# Nanobody substitutions against a Rieske domain-containing protein

The target is a Rieske domain-containing protein from Alphaproteobacteria.

Target sequence: MSDAWKSYRGAPAEGAILCDAHDIGEGSLKSIKFGPADFPILIVRSAGTLAAYVNACPHQYLPLDHRGDNVLSADGTVLRCTNHSAGFRVQDGIGVEGLGLNCALDAIPIVVDDDGQIRVHGASAH

Starting nanobody, numbered sequentially: QVQLQESGGGLVQAGGSLRLSCAASGSLSSEDIVGWYRQAPGKQREFVAISWGRFTNEAGSVKGRFTISRDNAKNTVYLQMNSLEPEDTAVYYCNVHKDDDEYWGQGTQVTVSA

Computed backbone of the complex, before any changes:
């Protein structure tokens, strides 16, 4: 998992609580603005995956959900930018459609803690 | 409808600085997404910088050299360009996303001589 998410101004620190995992149902997304810099995060639960991404579509860095909330594909496997023909795999953010090819969303490593909170967790220390 | 007018372009020697301004005819709010793009001759228009809310980002090729800012009270977006290189030569366009609409300026030429 890339560390690119750390290069953004206002990126959350290790251990930061993002939201309650119960706030995100199966087949759903949650868009949050974290901290004083309004760091944009998109959290998705779909197809056995709970994943977080910087909510900025590569190339123009617009939020994926800027034009609406129809971001998740019908089969729940692709996140689509509402501004561009770009699609990214839910599991790892790798671009798989259109302008997303050869690009990726910037993944934010997360865990769910014992209290049911989604936390930033840099598991990719190796 | 929003009209955007860029200014502040010109000829500058490498290593110099320019500050571009983009005046909007309507009000800008923190929810509006503002950005700068550029297009060199024979190339596709490319992302330079974006701002929405308190979030900002700049393209990797200009990060550390260019800074986007905005003054919503003046309905103006800025691009501070430092350490200019000849590769920065392009027409620079202001862009605003307001509600579901996208607006572009007519562009301002920046020319960086060696």
């Amino acid at each position: 998992m890339s560390d690119a998410w750390k290069s953004y101004r206002g990126a959350p620190a290790e251990g930061a609580i993002l939201c309650d995992a119960h706030d995100i149902g199966e087949g759903s997304l949650k868009s949050i603005k974290f901290g004083p810099a309004d760091f944009p995060i998109l959290i998705v639960r779909s197809a056995g995956t709970l994943a977080a991404y910087v909510n900025a579509c590569p190339h123009q860095y617009l939020p994926l959900d800027h034009r609406g909330d129809n971001v998740l594909s019908a089969d729940g496997t692709v996140l689509r930018c509402t501004n561009h023909s770009a699609g990214f795999r839910v599991q790892d953010g790798i671009g798989v459609e259109g302008l997303g090819l050869n690009c990726a969303l910037d993944a934010i490593p997360i865990v769910v803690d014992d209290d049911g909170q989604i936390r930033v967790h840099g598991a990719s220390a190796h | 409808q929003v009209q955007l007018q860029e200014s502040g372009g010109g000829l500058v020697q490498a290593g110099g600085s320019l500050r571009l301004s983009c005046a909007a005819s309507g009000s800008l709010s923190s929810e509006d997404i503002v950005g700068w793009y550029r297009q060199a001759p024979g190339k596709q228009r490319e992302f330079v910088a974006i701002s929405w809310g308190r979030f900002t980002n700049e393209a990797g090729s200009v990060k550390g050299r260019f800074t986007i800012s905005r003054d919503n009270a003046k309905n103006t977006v800025y691009l501070q360009m430092n350490s200019l290189e000849p590769e920065d030569t392009a027409v620079y366009y202001c862009n605003v996303h307001k509600d579901d609409d996208e607006y572009w300026g007519q562009g301002t030429q920046v020319t960086v001589s060696a």

All structures and outcomes here are computational predictions, and none has been checked in the lab.

## 1. R54→I and F55→G

In the nanobody's CDR2 loop, R54 touches target A37 and forms a salt bridge with target D38, while F55 rests against target Y8 and P40.

Predicted binding is much weaker, and no reliable pose emerges. Losing a charge pair and an aromatic ring together probably leaves the loop little to hold on with.

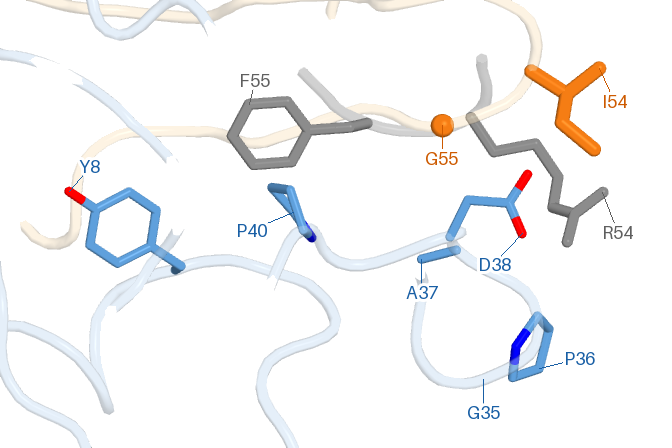
R54→I and F55→G near target Y8, A37, D38 and P40, with old side chains in gray, new ones in orange and target residues in blue. Throughout, dashed lines are the polar contacts of just the one model drawn; the text counts only contacts that most of the models share.

## 2. I33→N and W52→F

I33, in CDR1, contacts target L62, P63 and H66. W52, in CDR2, lies against target P40 and P63.

This is a far poorer predicted binder, with an uncertain placement. A polar asparagine and a smaller ring may both cover this largely greasy patch less well.

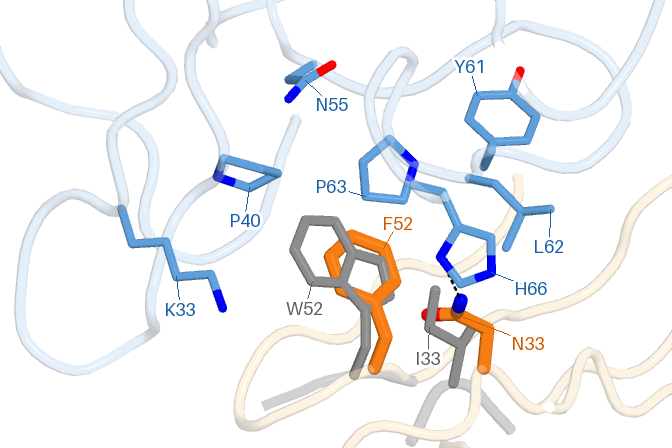
I33→N and W52→F beside target P40, L62, P63 and H66.

## 3. I33→Y and F55→Y

Tyrosine replaces both I33, beside target L62, P63 and H66, and F55, beside target Y8 and P40.

Predicted binding is weaker. Y33 keeps the same partners, but Y55 trades target Y8 for F39. Nanobody E102 gains a hydrogen bond to target Q60, while nanobody I50 loses target Y61. The bulkier residues may be disturbing the fit.

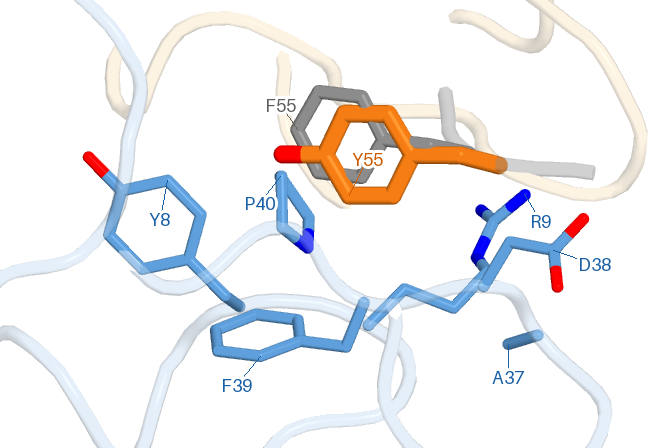
F55→Y among target Y8, F39 and P40.

## 4. F55→V

Only F55 changes, giving up the ring that meets target Y8 and P40.

The variant is a poorer predicted binder and cannot be placed with confidence. Valine is hydrophobic too, so this site seems to need phenylalanine's reach or flat shape as well.

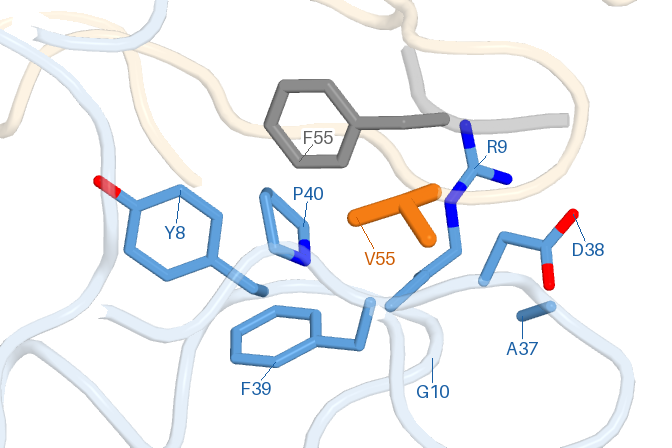
F55→V near target Y8, F39 and P40.

## 5. N57→F

N57, further along CDR2, touches only target Y8.

Predicted binding is stronger, and this variant becomes the current lead. F57 reaches both Y8 and Y61 on the target, and nanobody F55 adds contact with target D38. A broad ring plausibly spans the two tyrosines better than a short amide can.

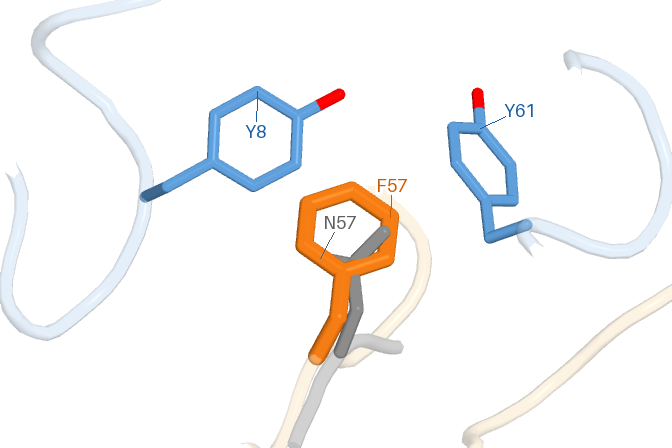
N57→F with target Y8 and Y61.

## 6. F55→Y and F57→D

In the current lead, F55 contacts target Y8, D38 and P40 and makes a backbone hydrogen bond with target A37. F57 sits against target Y8 and Y61.

Predicted binding becomes far weaker, with no dependable pose. Aspartate's charge probably suits the tyrosine rings badly, though the added hydroxyl at 55 may contribute.

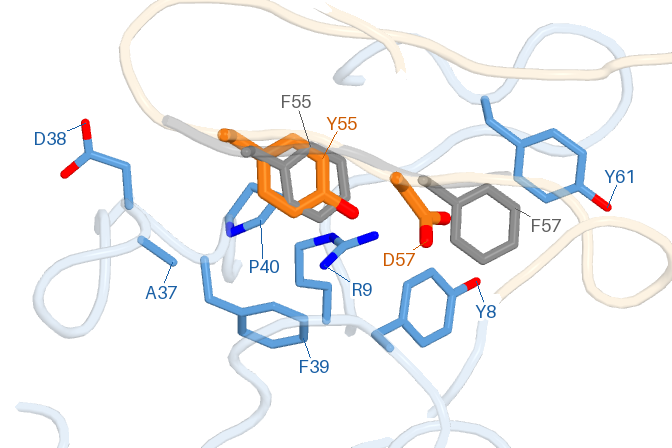
F55→Y and F57→D near target Y8, P40 and Y61.

## 7. F57→M

Methionine takes the place of the ring touching target Y8 and Y61.

The result is a poorer predicted binder. M57 still reaches both tyrosines, so the difference may lie in how well it fits: a flexible chain offers less flat surface than a ring.

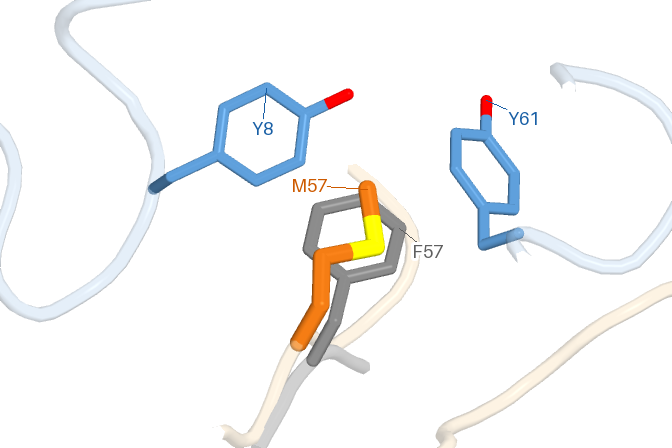
F57→M alongside target Y8 and Y61.

## 8. R54→T and T56→G

R54 contacts target P36, A37 and D38, with hydrogen bonds and the D38 salt bridge. Its CDR2 neighbor T56 hydrogen-bonds to target R9 through both side chain and backbone.

Predicted binding is weaker. T54 bonds to the backbone of target P36 and A37, and G56 keeps the backbone link to target R9. Both positions 54 and 55 lose target D38, and leaving that acid without its salt bridge is a plausible cost.

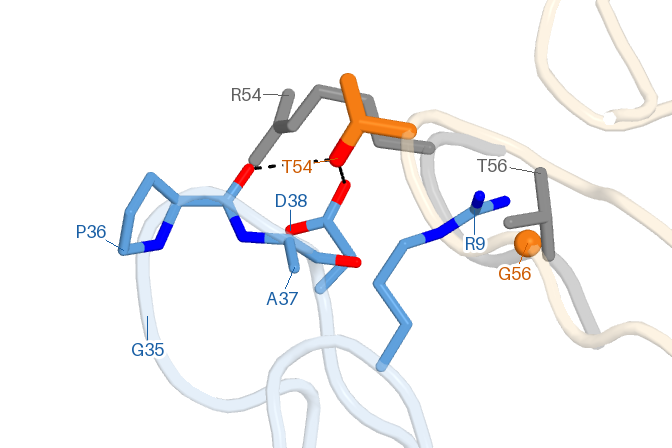
R54→T and T56→G near target R9, P36, A37 and D38.

## 9. R54→F and F55→T

These substitutions remove R54's salt bridge with target D38 and F55's ring from target Y8, D38 and P40.

The pair makes a poorer predicted binder. F54 touches only target A37. T55 hydrogen-bonds to the target backbone from A37 to F39 and contacts F39 and P40, while nanobody F57 picks up target P40, V54 and A56. These additions apparently cannot replace the charge pair and the ring.

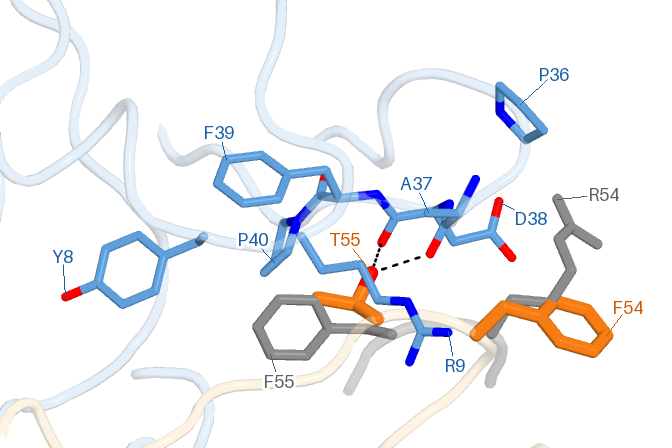
R54→F and F55→T around target Y8, A37, D38, F39 and P40.

## 10. T56→G and F57→N

T56 hydrogen-bonds to target R9, and F57 spans target Y8 and Y61.

Here predicted binding is much weaker. G56 retains a backbone bond to target R9, but N57 reaches only target Y8, and nanobody R54 and F55 lose contacts with target D38. This fits the earlier preference for phenylalanine at 57, although glycine may add to the loss.

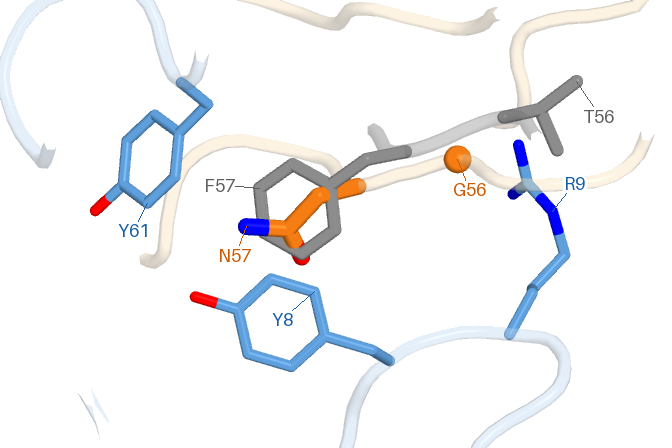
T56→G and F57→N beside target R9, Y8 and Y61.

## 11. G53→K and T56→G

G53, in CDR2, only grazes target D38. T56 holds target R9 through its side chain and backbone.

This is a better predicted binder and takes over as the current lead, carrying both substitutions. K53 contacts target A37 and forms a salt bridge with D38, while G56 keeps a backbone bond to target R9. Nanobody W52 gains a hydrogen bond to target D38's backbone, H97 gains one to target H66, and F47 reaches target H59. Nanobody I33 lets go of target P63 and H66.

The lysine's charge pair is an appealing explanation, but glycine may help the loop adjust, and their effects are not separated.

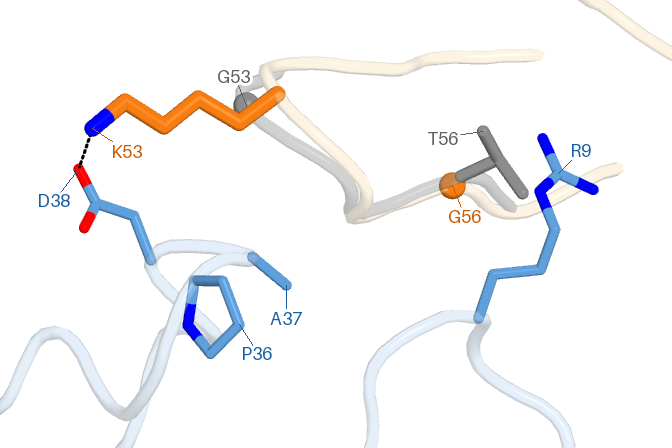
G53→K and T56→G near target R9, A37 and D38, with the old binder laid onto the new pose.

## 12. F55→R and G56→P

F55 now nestles against target Y8, F39 and P40, and G56 bonds to target R9, backbone to backbone.

Predicted binding is far weaker, and the pose is unresolved. Arginine brings charge to a ring-lined site, while proline restricts the loop and has no backbone NH to donate. Either could be responsible.

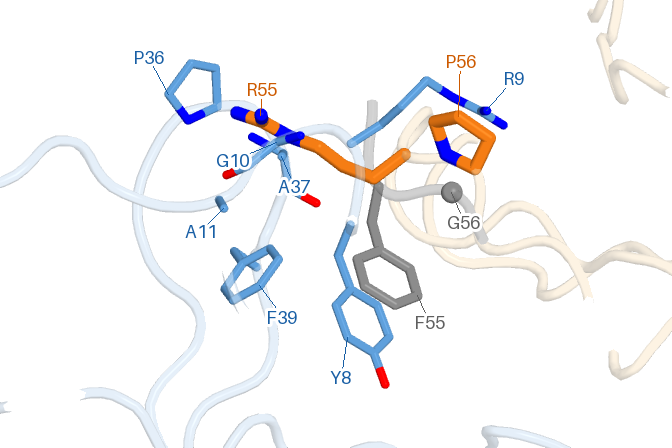
F55→R and G56→P near target Y8, R9 and F39, with the variant laid onto the earlier design's pose.

## 13. F55→Y and G56→L

The same two residues change: F55, against target Y8, F39 and P40, and G56, bonded to target R9.

The variant is a much poorer predicted binder, without a trustworthy pose. Added bulk may crowd the loop. Tyrosine at 55 has now featured in three weaker variants, though never alone.

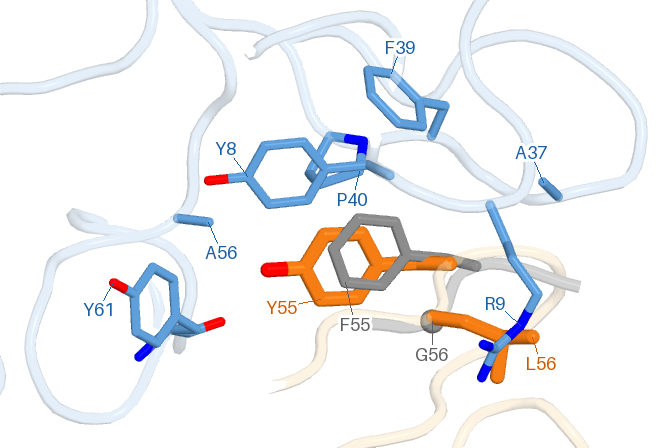
F55→Y and G56→L near target Y8, R9, F39 and P40, with the variant laid onto the earlier design's pose.

## 14. R54→S and D100→G

In the current lead, R54 touches target P36 and A37 but no longer pairs with D38. D100, in CDR3, just brushes target R67.

Predicted binding is stronger, so the current lead adopts both substitutions. S54 touches target A37, and G100 remains at the fringe of target R67. These contacts do not explain the gain. Arginine may have become dispensable once nanobody K53 paired with target D38, unlike in variants 1, 8 and 9.

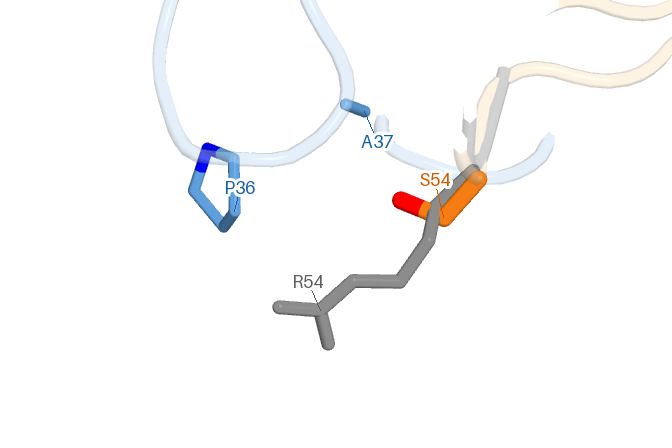
R54→S next to target P36 and A37.

## 15. F55→L and F57→M

Both rings are replaced: F55 against target Y8, F39 and P40, and F57 against target Y8 and Y61.

Predicted binding turns out much weaker, with no convincing placement. As in variants 4 and 7, nonpolar side chains without rings seem inadequate here.

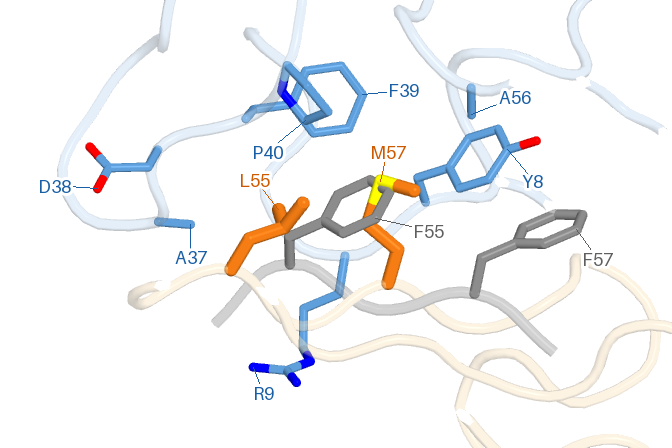
F55→L and F57→M near target Y8, F39 and P40.

## 16. K53→Y and E102→V

K53 touches target A37 and forms a salt bridge with target D38. E102, in CDR3, forms another with target R67.

This variant is a poorer predicted binder. Y53 leans on target K33 and D38, and V102 hardly reaches target R67. Nanobody I33 regains target P63 and H66, but nanobody W52, G56 and H97 lose hydrogen bonds. Removing two charge pairs probably outweighs the extra packing.

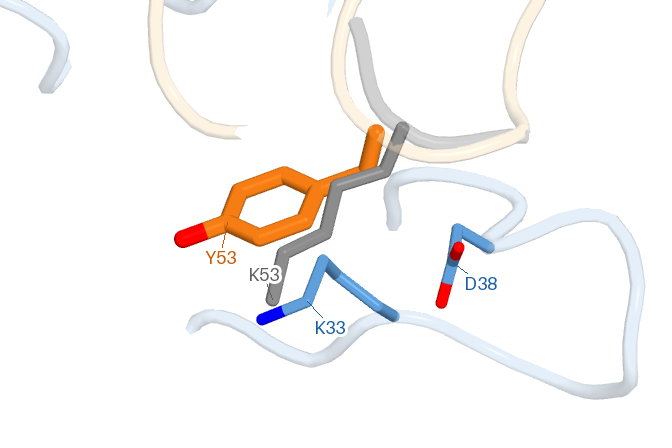
K53→Y beside target K33 and D38, with the old binder laid onto the new pose.

## 17. K53→P

Proline replaces the lysine that touches target A37 and pairs with target D38.

The change leaves predicted binding far weaker. P53 makes no lasting contact, and nanobody W52 loses its bond to target D38's backbone. Other contacts shift around target Q60 and Y61. Proline likely distorts the loop as well as removing the charge.

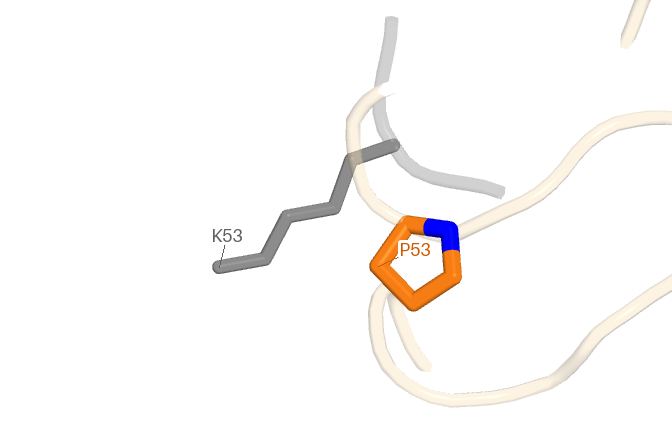
K53→P, with the old binder laid onto the new pose and no target residue close enough to draw.

## 18. F55→S and F57→M

F55 contacts target Y8, F39 and P40, while F57 covers target Y8 and Y61.

The outcome is a much poorer predicted binder. M57 keeps both tyrosines, and S55 bonds to the backbone of target A37 and F39 but loses Y8 and P40. Nanobody E31 pairs with target K33 while nearing the like-charged D38, and nanobody E102 loses its salt bridge to target R67. Again, hydrogen bonds seem a poor exchange for aromatic packing.

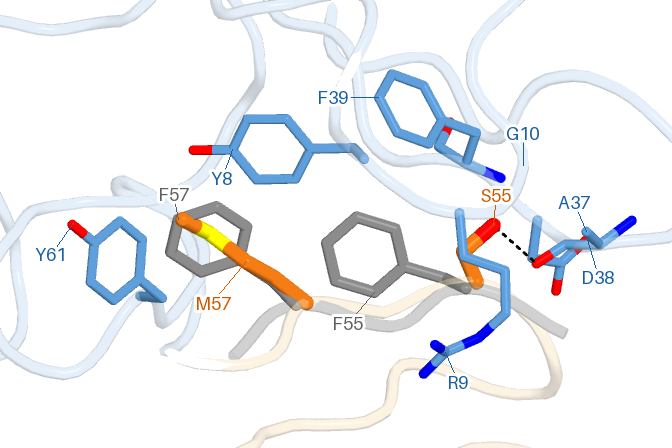
F55→S and F57→M among target Y8, A37, F39 and Y61.

## What this target wants

The best design is variant 14, a far better predicted binder than the start, with a confidently modelled interface. It carries G53→K, R54→S, T56→G, N57→F and D100→G.

Final sequence: QVQLQESGGGLVQAGGSLRLSCAASGSLSSEDIVGWYRQAPGKQREFVAISWKSFGFEAGSVKGRFTISRDNAKNTVYLQMNSLEPEDTAVYYCNVHKDGDEYWGQGTQVTVSA

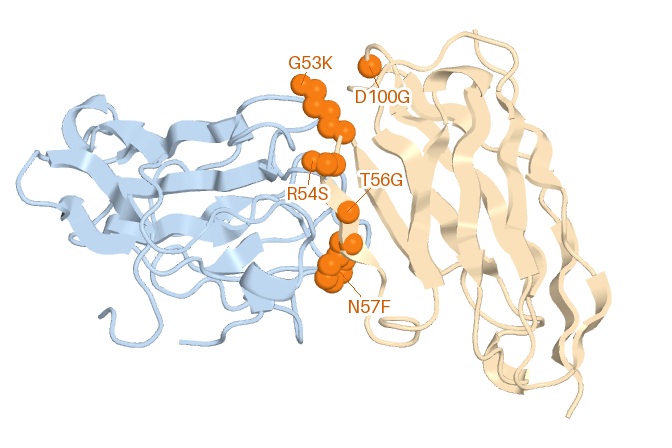
The whole final complex, with the target in pale blue, the nanobody in pale orange and side chains that differ from the start as orange spheres.

The predictions favor two phenylalanines in CDR2: F55 against target Y8, F39 and P40, and F57 against target Y8 and Y61. They also favor a positive partner for target D38, best supplied by K53. With that lysine present, small residues fit at 54 and 56, although neither was tested alone.

Around this core, nanobody W52 covers target P40 and P63, I33 and I50 meet target L62, and framework Y37 and F47 meet target Q60. Nanobody H97 hydrogen-bonds to target H66, while E58 and E102 pair with target R9 and R67. Most of these supporting positions were never varied, so their preferences are less certain.

The predictions argue against replacing either phenylalanine, leaving target D38 without a positive partner, or putting proline at 53. More tentatively, they disfavor proline or leucine at 56 and changes to I33, W52 or E102, all of which were tried only in pairs.